The target was stage III sporulation protein AH from Lysinibacillus.

Target sequence: MMITENIMGQRYQQLIDILAKRCNRFAFVENRQLMENEELRLAAVDELLAPIKNQLIARKVQNEWETTTLGENTAFVYYFLLNDTTAQFLKERSDSLFGWNTPELPEDLMFYEDEQCLLAACSHEGFFWVDEKVWDRFFIKLKISLI

Starting minibinder: MRRGRTFLARVNGEEQRVTLREGPNGKFVVYFVYEGKRYRLVTIPSSLSEEELKEEVKKALAKVFNVKITDVEIESRESR

Backbone model:
């Protein structure tokens, strides 16, 4: 199901916690067309990602990801193990789902249970897809928190 | 790009959201969103006038949807 609102603050913290219990991988993207200098950008990203370097599964060159198709252009997609260490990193580096956006951060968080994507964000465009079961659990938690 | 340039377009009567994302070297990287997925449309100079930007977007949309340029309408959005 598609959601057009950013998840921020404590709600972002809760969302990451719910995803970390269900999912075992996450990913985000560095779009090459948005880099002024690719070598310098990738070095800056390596510095940013140093705390979770050992949790990296792969960095792949792709022309698409869950929410985006580039055609002839490509991006680097970084895939990580999702565990207590990397979940804490995700919670500390941003206070919102759409805060994962270039140039401050890599963009477009994606979460997986094995091969199945359960959440995928398109941060700059302000939408994300989420599995109905994940969203129902999160939505119930949000209603309790707001009341 | 928090307050980026956004155009609303109509292609065969169907609304398309088009966004211009500032890239390096004085360019816009232009996308459209259709049914919850983002597609790269075109890269164009950011120095173009608004009229020229709209014309380049119309040309690109007409090509992707395989319609005449006159079947594409572009509306500006105020960003304030």

All structures and binding outcomes here were computed, and none was tested by experiment.

## Round 1

The binder mutations V29A/Y31W/R38L/R40A made predicted binding much weaker than that of the starting design, which remained the current lead. Binder R38 had formed salt bridges with target E107, D108 and E125, an acidic cluster that leucine could not pair with. W31 lost the tyrosine's hydrogen bond to target N31, A40 lost those to target Q33 and N73, and A29 hardly reached target Q33. The backbone hydrogen bonds to target T67 and T69 survived, suggesting that they were not enough alone.

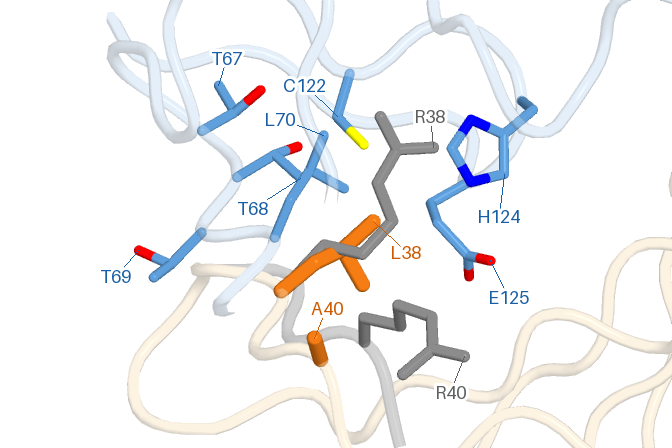
R38L/R40A near target T67–L70, C122 and E125, with old side chains in gray, new ones in orange and target residues in blue. The close-ups each come from a single predicted structure, whose polar contacts are dashed; the text follows the consensus of the predictions, so the two can differ.

## Round 2

With R17M/P24A/Y31V/Y39M, predicted affinity decreased sharply. The variant could not be placed reliably on the target, so its contacts were unknown. In the lead, binder R17 had formed a salt bridge with target E125, and the P24 ring had rested against target L34, M35 and E36. Methionine lacks the charge for the first role, and alanine offers less surface for the second.

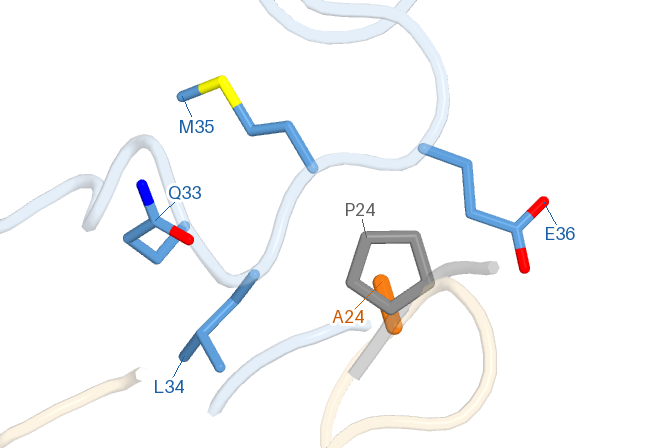
P24A beside target Q33, L34, M35 and E36.

## Round 3

Y31F/T43V left predicted binding far weaker, with no dependable model of the complex. Both mutations roughly preserved shape while removing a hydroxyl. Binder Y31 had hydrogen-bonded to target N31, and binder T43 to target Q33, so at least one of these polar groups probably mattered.

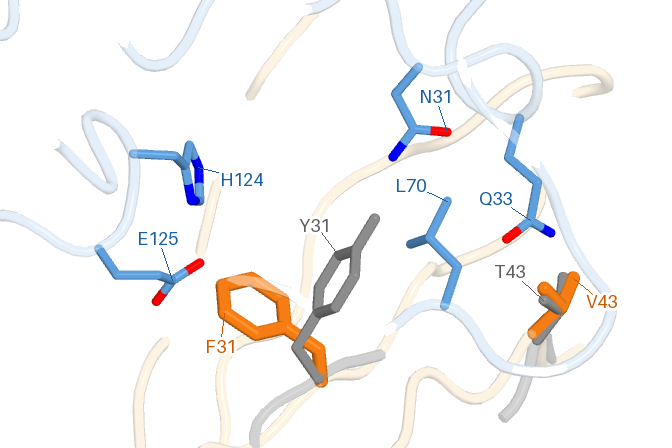
Y31F/T43V, overlaid on the lead's pose, near target N31, Q33 and L70.

## Round 4

A large decrease in predicted affinity followed T19N/R21N/E22V/G36A, and the binding mode was uncertain. Binder R21 had stretched along target L34 and H124, hydrogen-bonding to N101 and pairing with E107, a job for which asparagine is short and uncharged. Binder T19 had hydrogen-bonded to target E125, and the backbone of binder G36 to target W129, leaving several possible causes.

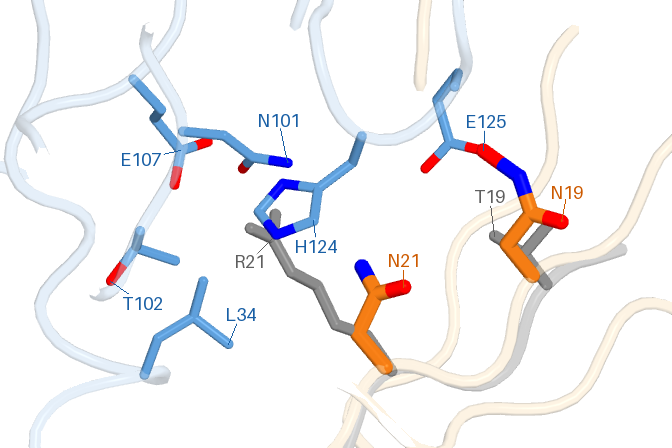
R21N/T19N with target L34, N101, E107, H124 and E125.

## Round 5

R21V/P24Q/V33F/R38H also gave much weaker predicted binding and no trustworthy pose. It removed both binder arginines that had paired with target E107, and histidine, shorter and mostly neutral, was probably a poor substitute. Phenylalanine may also have crowded the spot where binder V33 had met target E125 and F127.

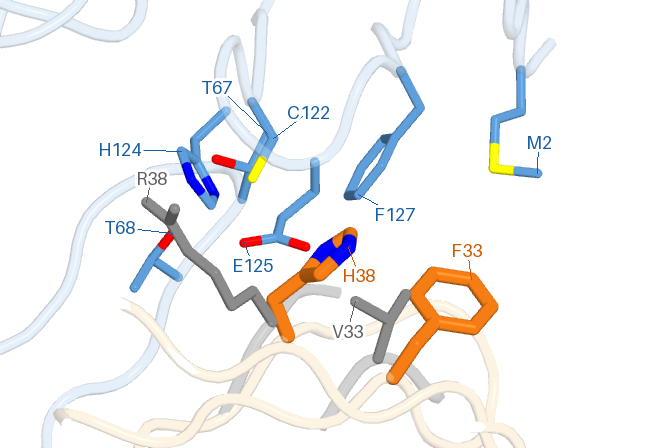
R38H/V33F, overlaid on the lead's pose, near target T68, C122, E125 and F127.

## Round 6

Predicted affinity decreased with R2T/R38M/Y39F/R40E. Binder M38 kept the backbone hydrogen bonds and lay against target T68, H124 and E125, but made no salt bridges. Binder F39 still touched target T69, and E40 hydrogen-bonded to target N73 and the G71 backbone, though no longer to Q33. Removing arginines and adding a glutamate plausibly suited this acidic surface poorly.

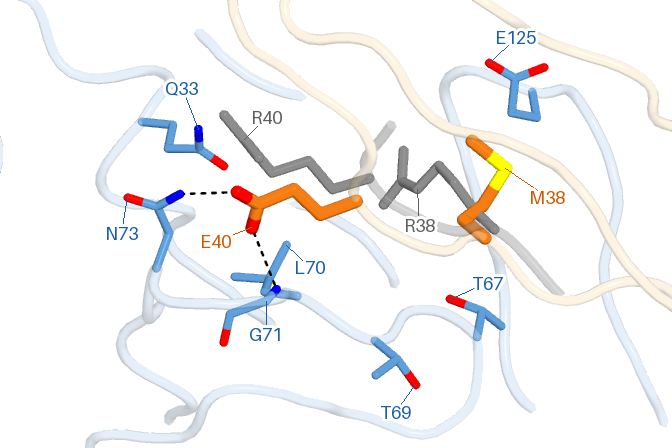
R38M/R40E with target Q33, T67, T69, G71, N73 and E125.

## Round 7

R17Q/Y39H made predicted binding stronger, and this variant became the current lead. Binder Q17 gave up the salt bridge with target E125, but still hydrogen-bonded to its backbone and lay against it. Binder H39 touched target T69, as tyrosine had. Elsewhere, binder T19 gained contact with target H124, while binder R40 and T43 lost their hydrogen bonds to target Q33. These shifts did not clearly explain the gain.

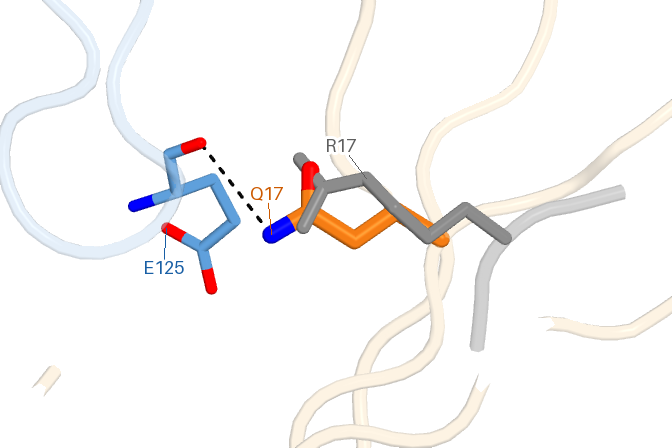
R17Q beside target E125.

## Round 8

Against the new lead, Q17N/K37L decreased predicted affinity. Asparagine is one carbon shorter than glutamine, and binder N17 no longer held a stable contact with the target, losing the hydrogen bond to its E125 backbone. Binder L37 touched target T68 as well as T67, but lacked lysine's charge. Reach at position 17 or charge at 37 could have accounted for the loss.

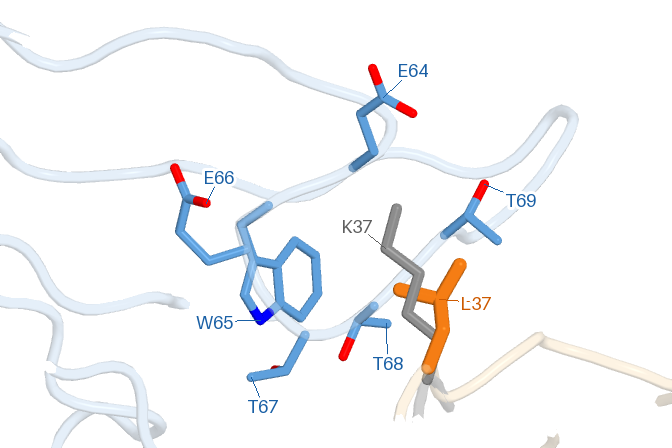
K37L beside the target loop from E64 to T69.

## Round 9

Predicted binding was far weaker with R3K/R21T/P24V/K37Y. Binder T21 hydrogen-bonded to target H124 but lost arginine's links to N101 and E107. Binder Y37 spread across target T67–T69, V24 added contact with target L34, and K3 only grazed target H124, as arginine had. The added contacts did not compensate, perhaps because the salt bridge from position 21 was worth more.

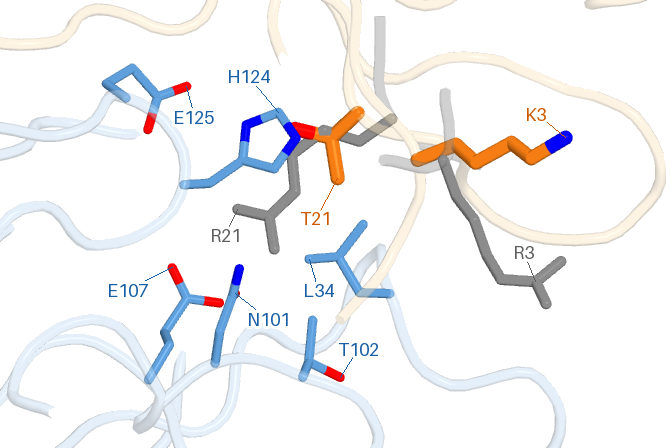
R21T/R3K with target L34, N101, T102, E107 and H124.

## Round 10

R21K/Y31Q weakened predicted binding. Binder K21 kept the positive charge and still lay along target L34 and H124, yet it hydrogen-bonded to H124 and left N101 and E107 unpartnered. This suggested that arginine's longer reach and broad guanidinium group mattered beyond charge. Binder Q31 also traded hydrogen bonds to target N31 and Q33 for one to E125, and binder Q17 lost its hold on that glutamate.

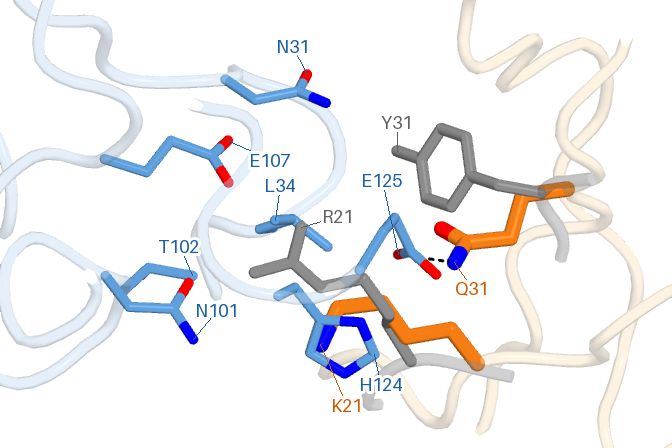
R21K/Y31Q with target N31, L34, N101, E107, H124 and E125.

## Round 11

The combination Q17R/N25E/Y31F/R38Q decreased predicted affinity. Binder R17 regained its salt bridge with target E125. Binder Q38 preserved arginine's hydrogen bonds and packing but none of its salt bridges, again pointing to charge at this position. Binder F31 lay against target L70 without tyrosine's hydrogen bonds, and E25 made no lasting contact.

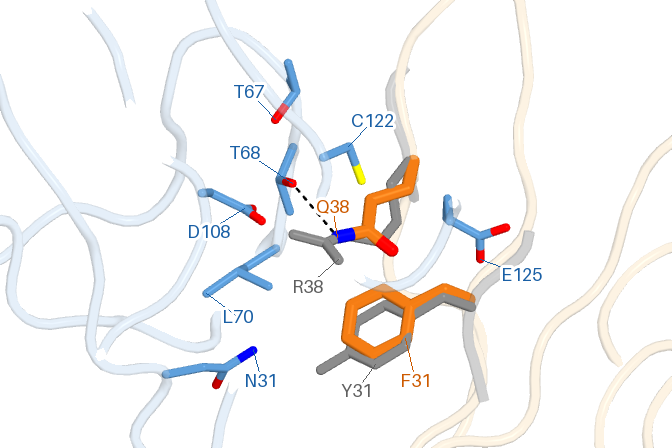
R38Q/Y31F with target N31, T67, T68, L70, D108 and E125.

## Round 12

M1L/T19E/R21L/N25R brought a steep decrease in predicted affinity. Binder E19 lost threonine's hydrogen bond to target E125 and placed a negative charge beside it, which was probably repulsive. Binder L21 retained only its contact with target H124. A new backbone hydrogen bond from binder L1 to target E104 did not make up the difference.

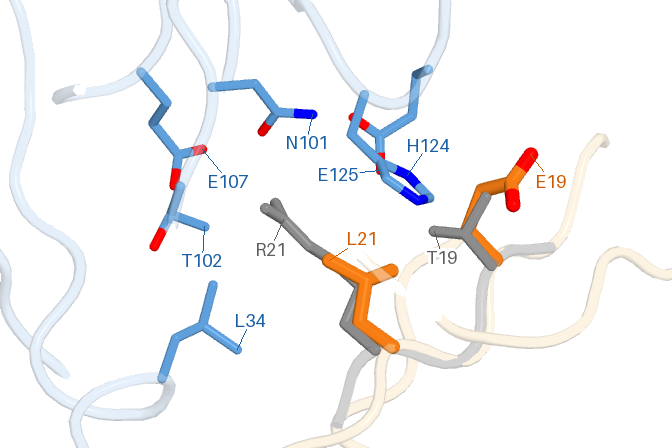
R21L/T19E with target L34, N101, E107, H124 and E125.

## Round 13

With M1Y/R38Y, predicted binding was much weaker and the model offered no reliable placement. Binder M1 had made no stable contact with the target, so position 38 was the likelier cause. A rigid, neutral ring could hardly reproduce a flexible arginine reaching past target T68 and C122 to the acidic cluster.

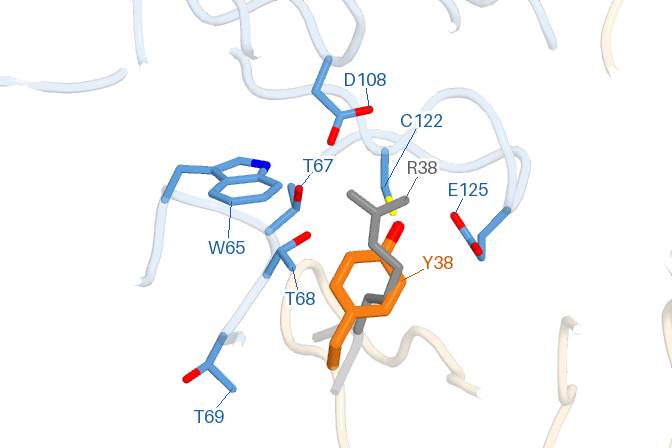
R38Y, overlaid on the lead's pose, near target T68, D108, C122 and E125.

## Round 14

Predicted affinity decreased greatly for M1S/Y31S/K37D/R38N, whose pose was unresolved. The neighboring positive charges of binder K37 and R38 became an acid and a short amide, probably unfavorable near target E64 and D108. Serine kept a hydroxyl at binder position 31, but likely lacked the length to reach target N31.

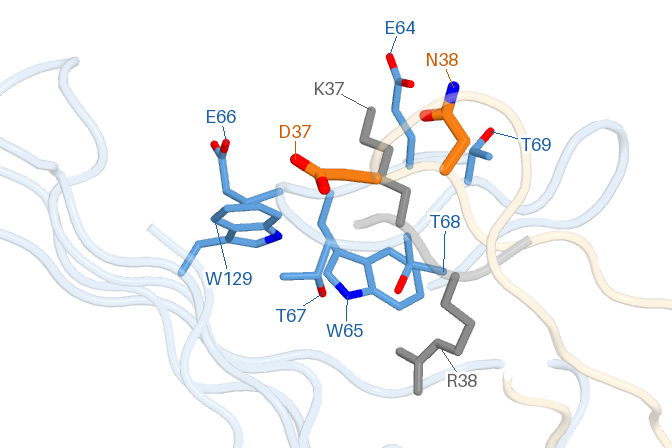
R38N/K37D, overlaid on the lead's pose, with target E64–T69 and W129.

## Round 15

K37S/R40Q resulted in far weaker predicted binding. Binder Q40 kept arginine's contacts with target T69, L70 and N73 and added a hydrogen bond to Q33. Binder S37, however, only brushed target T67, and binder Q17 lost contact with target E125. Those losses, or the reduced positive charge, may have outweighed the good local fit of Q40.

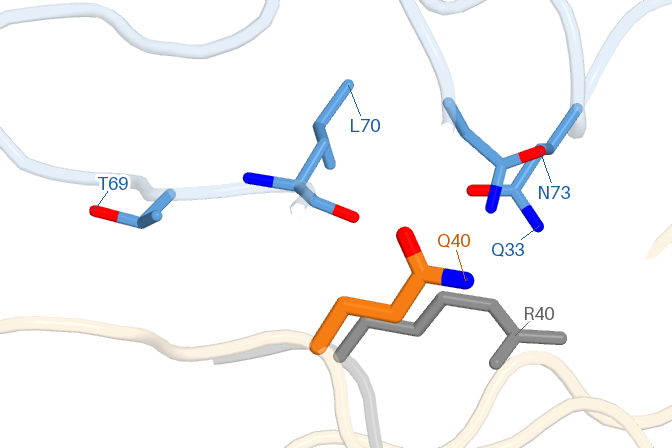
R40Q with target Q33, T69, L70 and N73.

## Round 16

E22V/R38P sharply decreased predicted affinity, and no credible pose emerged. Binder E22 had only skimmed target L34, whereas binder R38 had paired its backbone with target T67 and T69. Proline has no backbone NH to donate and fits poorly within a strand, so it probably disrupted that pairing as well as removing the salt bridges.

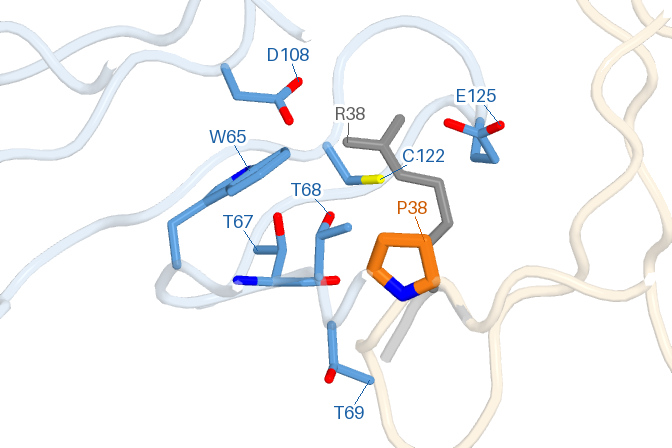
R38P, overlaid on the lead's pose, near target T67, T68, T69 and D108.

## Round 17

Predicted affinity increased with G4T/T6I/Q17R/R40Y, which became the current lead. Where glycine had made no stable contact, binder T4 lay against target H124 and hydrogen-bonded to it. Binder Y40 lost the hydrogen bond to target N73, but its ring covered Q33 and L70 while its backbone stayed paired with T69. Binder I6 did not engage the target.

Binder R17 regained the salt bridge with target E125 as binder R38 lost its own to that residue, and binder K37 gained one with target E64. Threonine and tyrosine both plausibly added close-fitting surface, but no mutation could be credited alone.

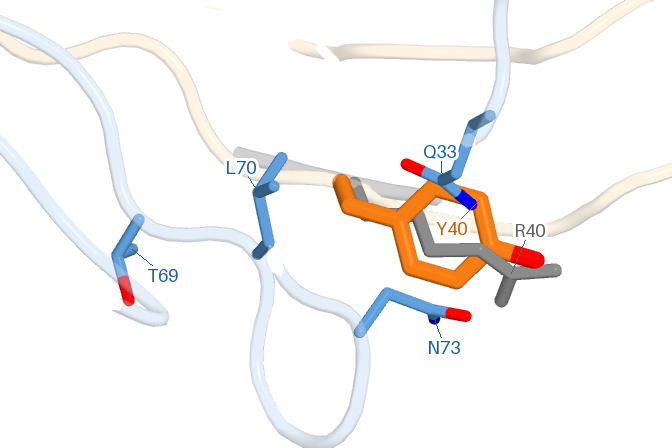
R40Y with target Q33, T69, L70 and N73.

## Round 18

R17H/P24E/V29F/R38L made predicted binding much weaker than the new lead's. Binder H17 hydrogen-bonded to target E125 without a salt bridge, and L38 lost those to target E107 and D108. Binder E24 scarcely touched target M35, where proline had covered L34–E36, and F29 lost contact with target L34. Binder T4 also came away from target H124. Both charge pairing and packing appeared to suffer.

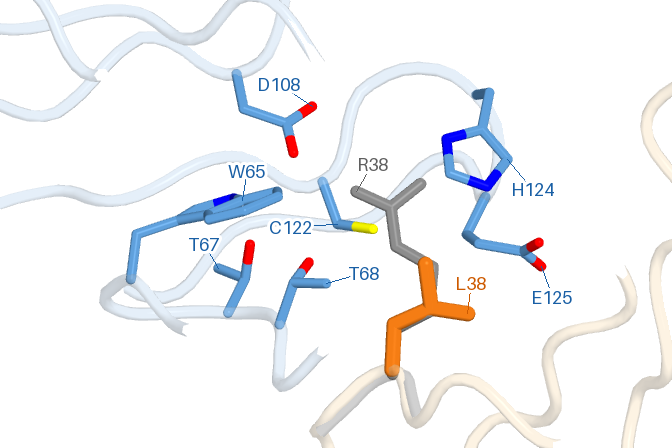
R38L with target T67, T68, D108, C122 and E125.

## Round 19

For R2Y/P24D/R38T/Y40R, predicted affinity decreased markedly, and the complex could not be modelled with confidence. Arginine at binder position 40 had worked in earlier leads, making the other mutations likelier causes. Binder T38 was short and neutral for the acidic cluster, and D24 would have brought a negative charge near target E36.

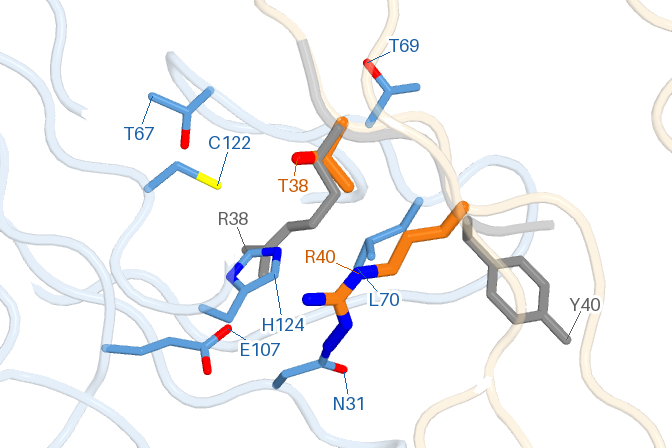
R38T/Y40R with target T67, T69, L70, E107 and C122.

## What the predictions favored

The best design came from round 17. It carried G4T/T6I/Y39H/R40Y relative to the start, with position 17 back to arginine, and its predicted binding was much stronger than the starting design's.

Final sequence: MRRTRIFLARVNGEEQRVTLREGPNGKFVVYFVYEGKRHYLVTIPSSLSEEELKEEVKKALAKVFNVKITDVEIESRESR

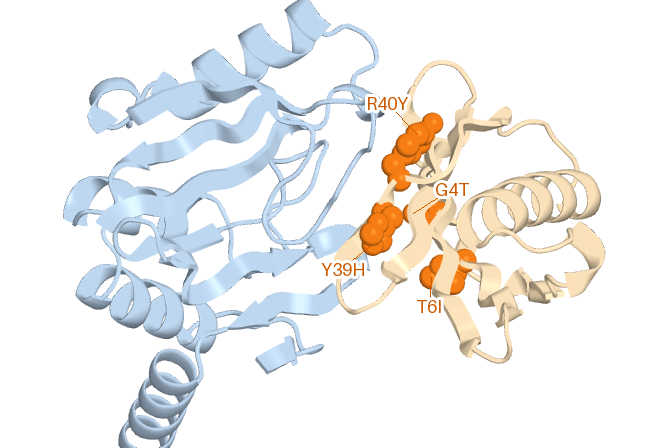
The final complex, with the target in pale blue, the binder in pale orange and side chains that differ from the start as orange spheres.

The predictions favored a binder strand whose backbone at positions 38 and 40 paired with target T67 and T69, with long, positive side chains serving the nearby acids. Binder R38 reached target E107 and D108, R21 reached N101 and E107, and K37 reached E64. Every variant replacing one of these binder residues fared worse, although always alongside other mutations. Binder position 17 suited arginine or glutamine, both long enough to hydrogen-bond to the target E125 backbone.

Around this core, the models favored hydroxyl-bearing binder residues: T4 for target H124, T19 for target E125 and Y31 for target N31. Compact binder P24, V29 and V33 supplied packing, while H39 met target T69 and the Y40 ring covered target Q33 and L70. The predictions argued against shortening or neutralizing binder R21, K37 and R38, removing the Y31 hydroxyl, placing acids at 19, 24 or 37, and putting proline in the pairing strand.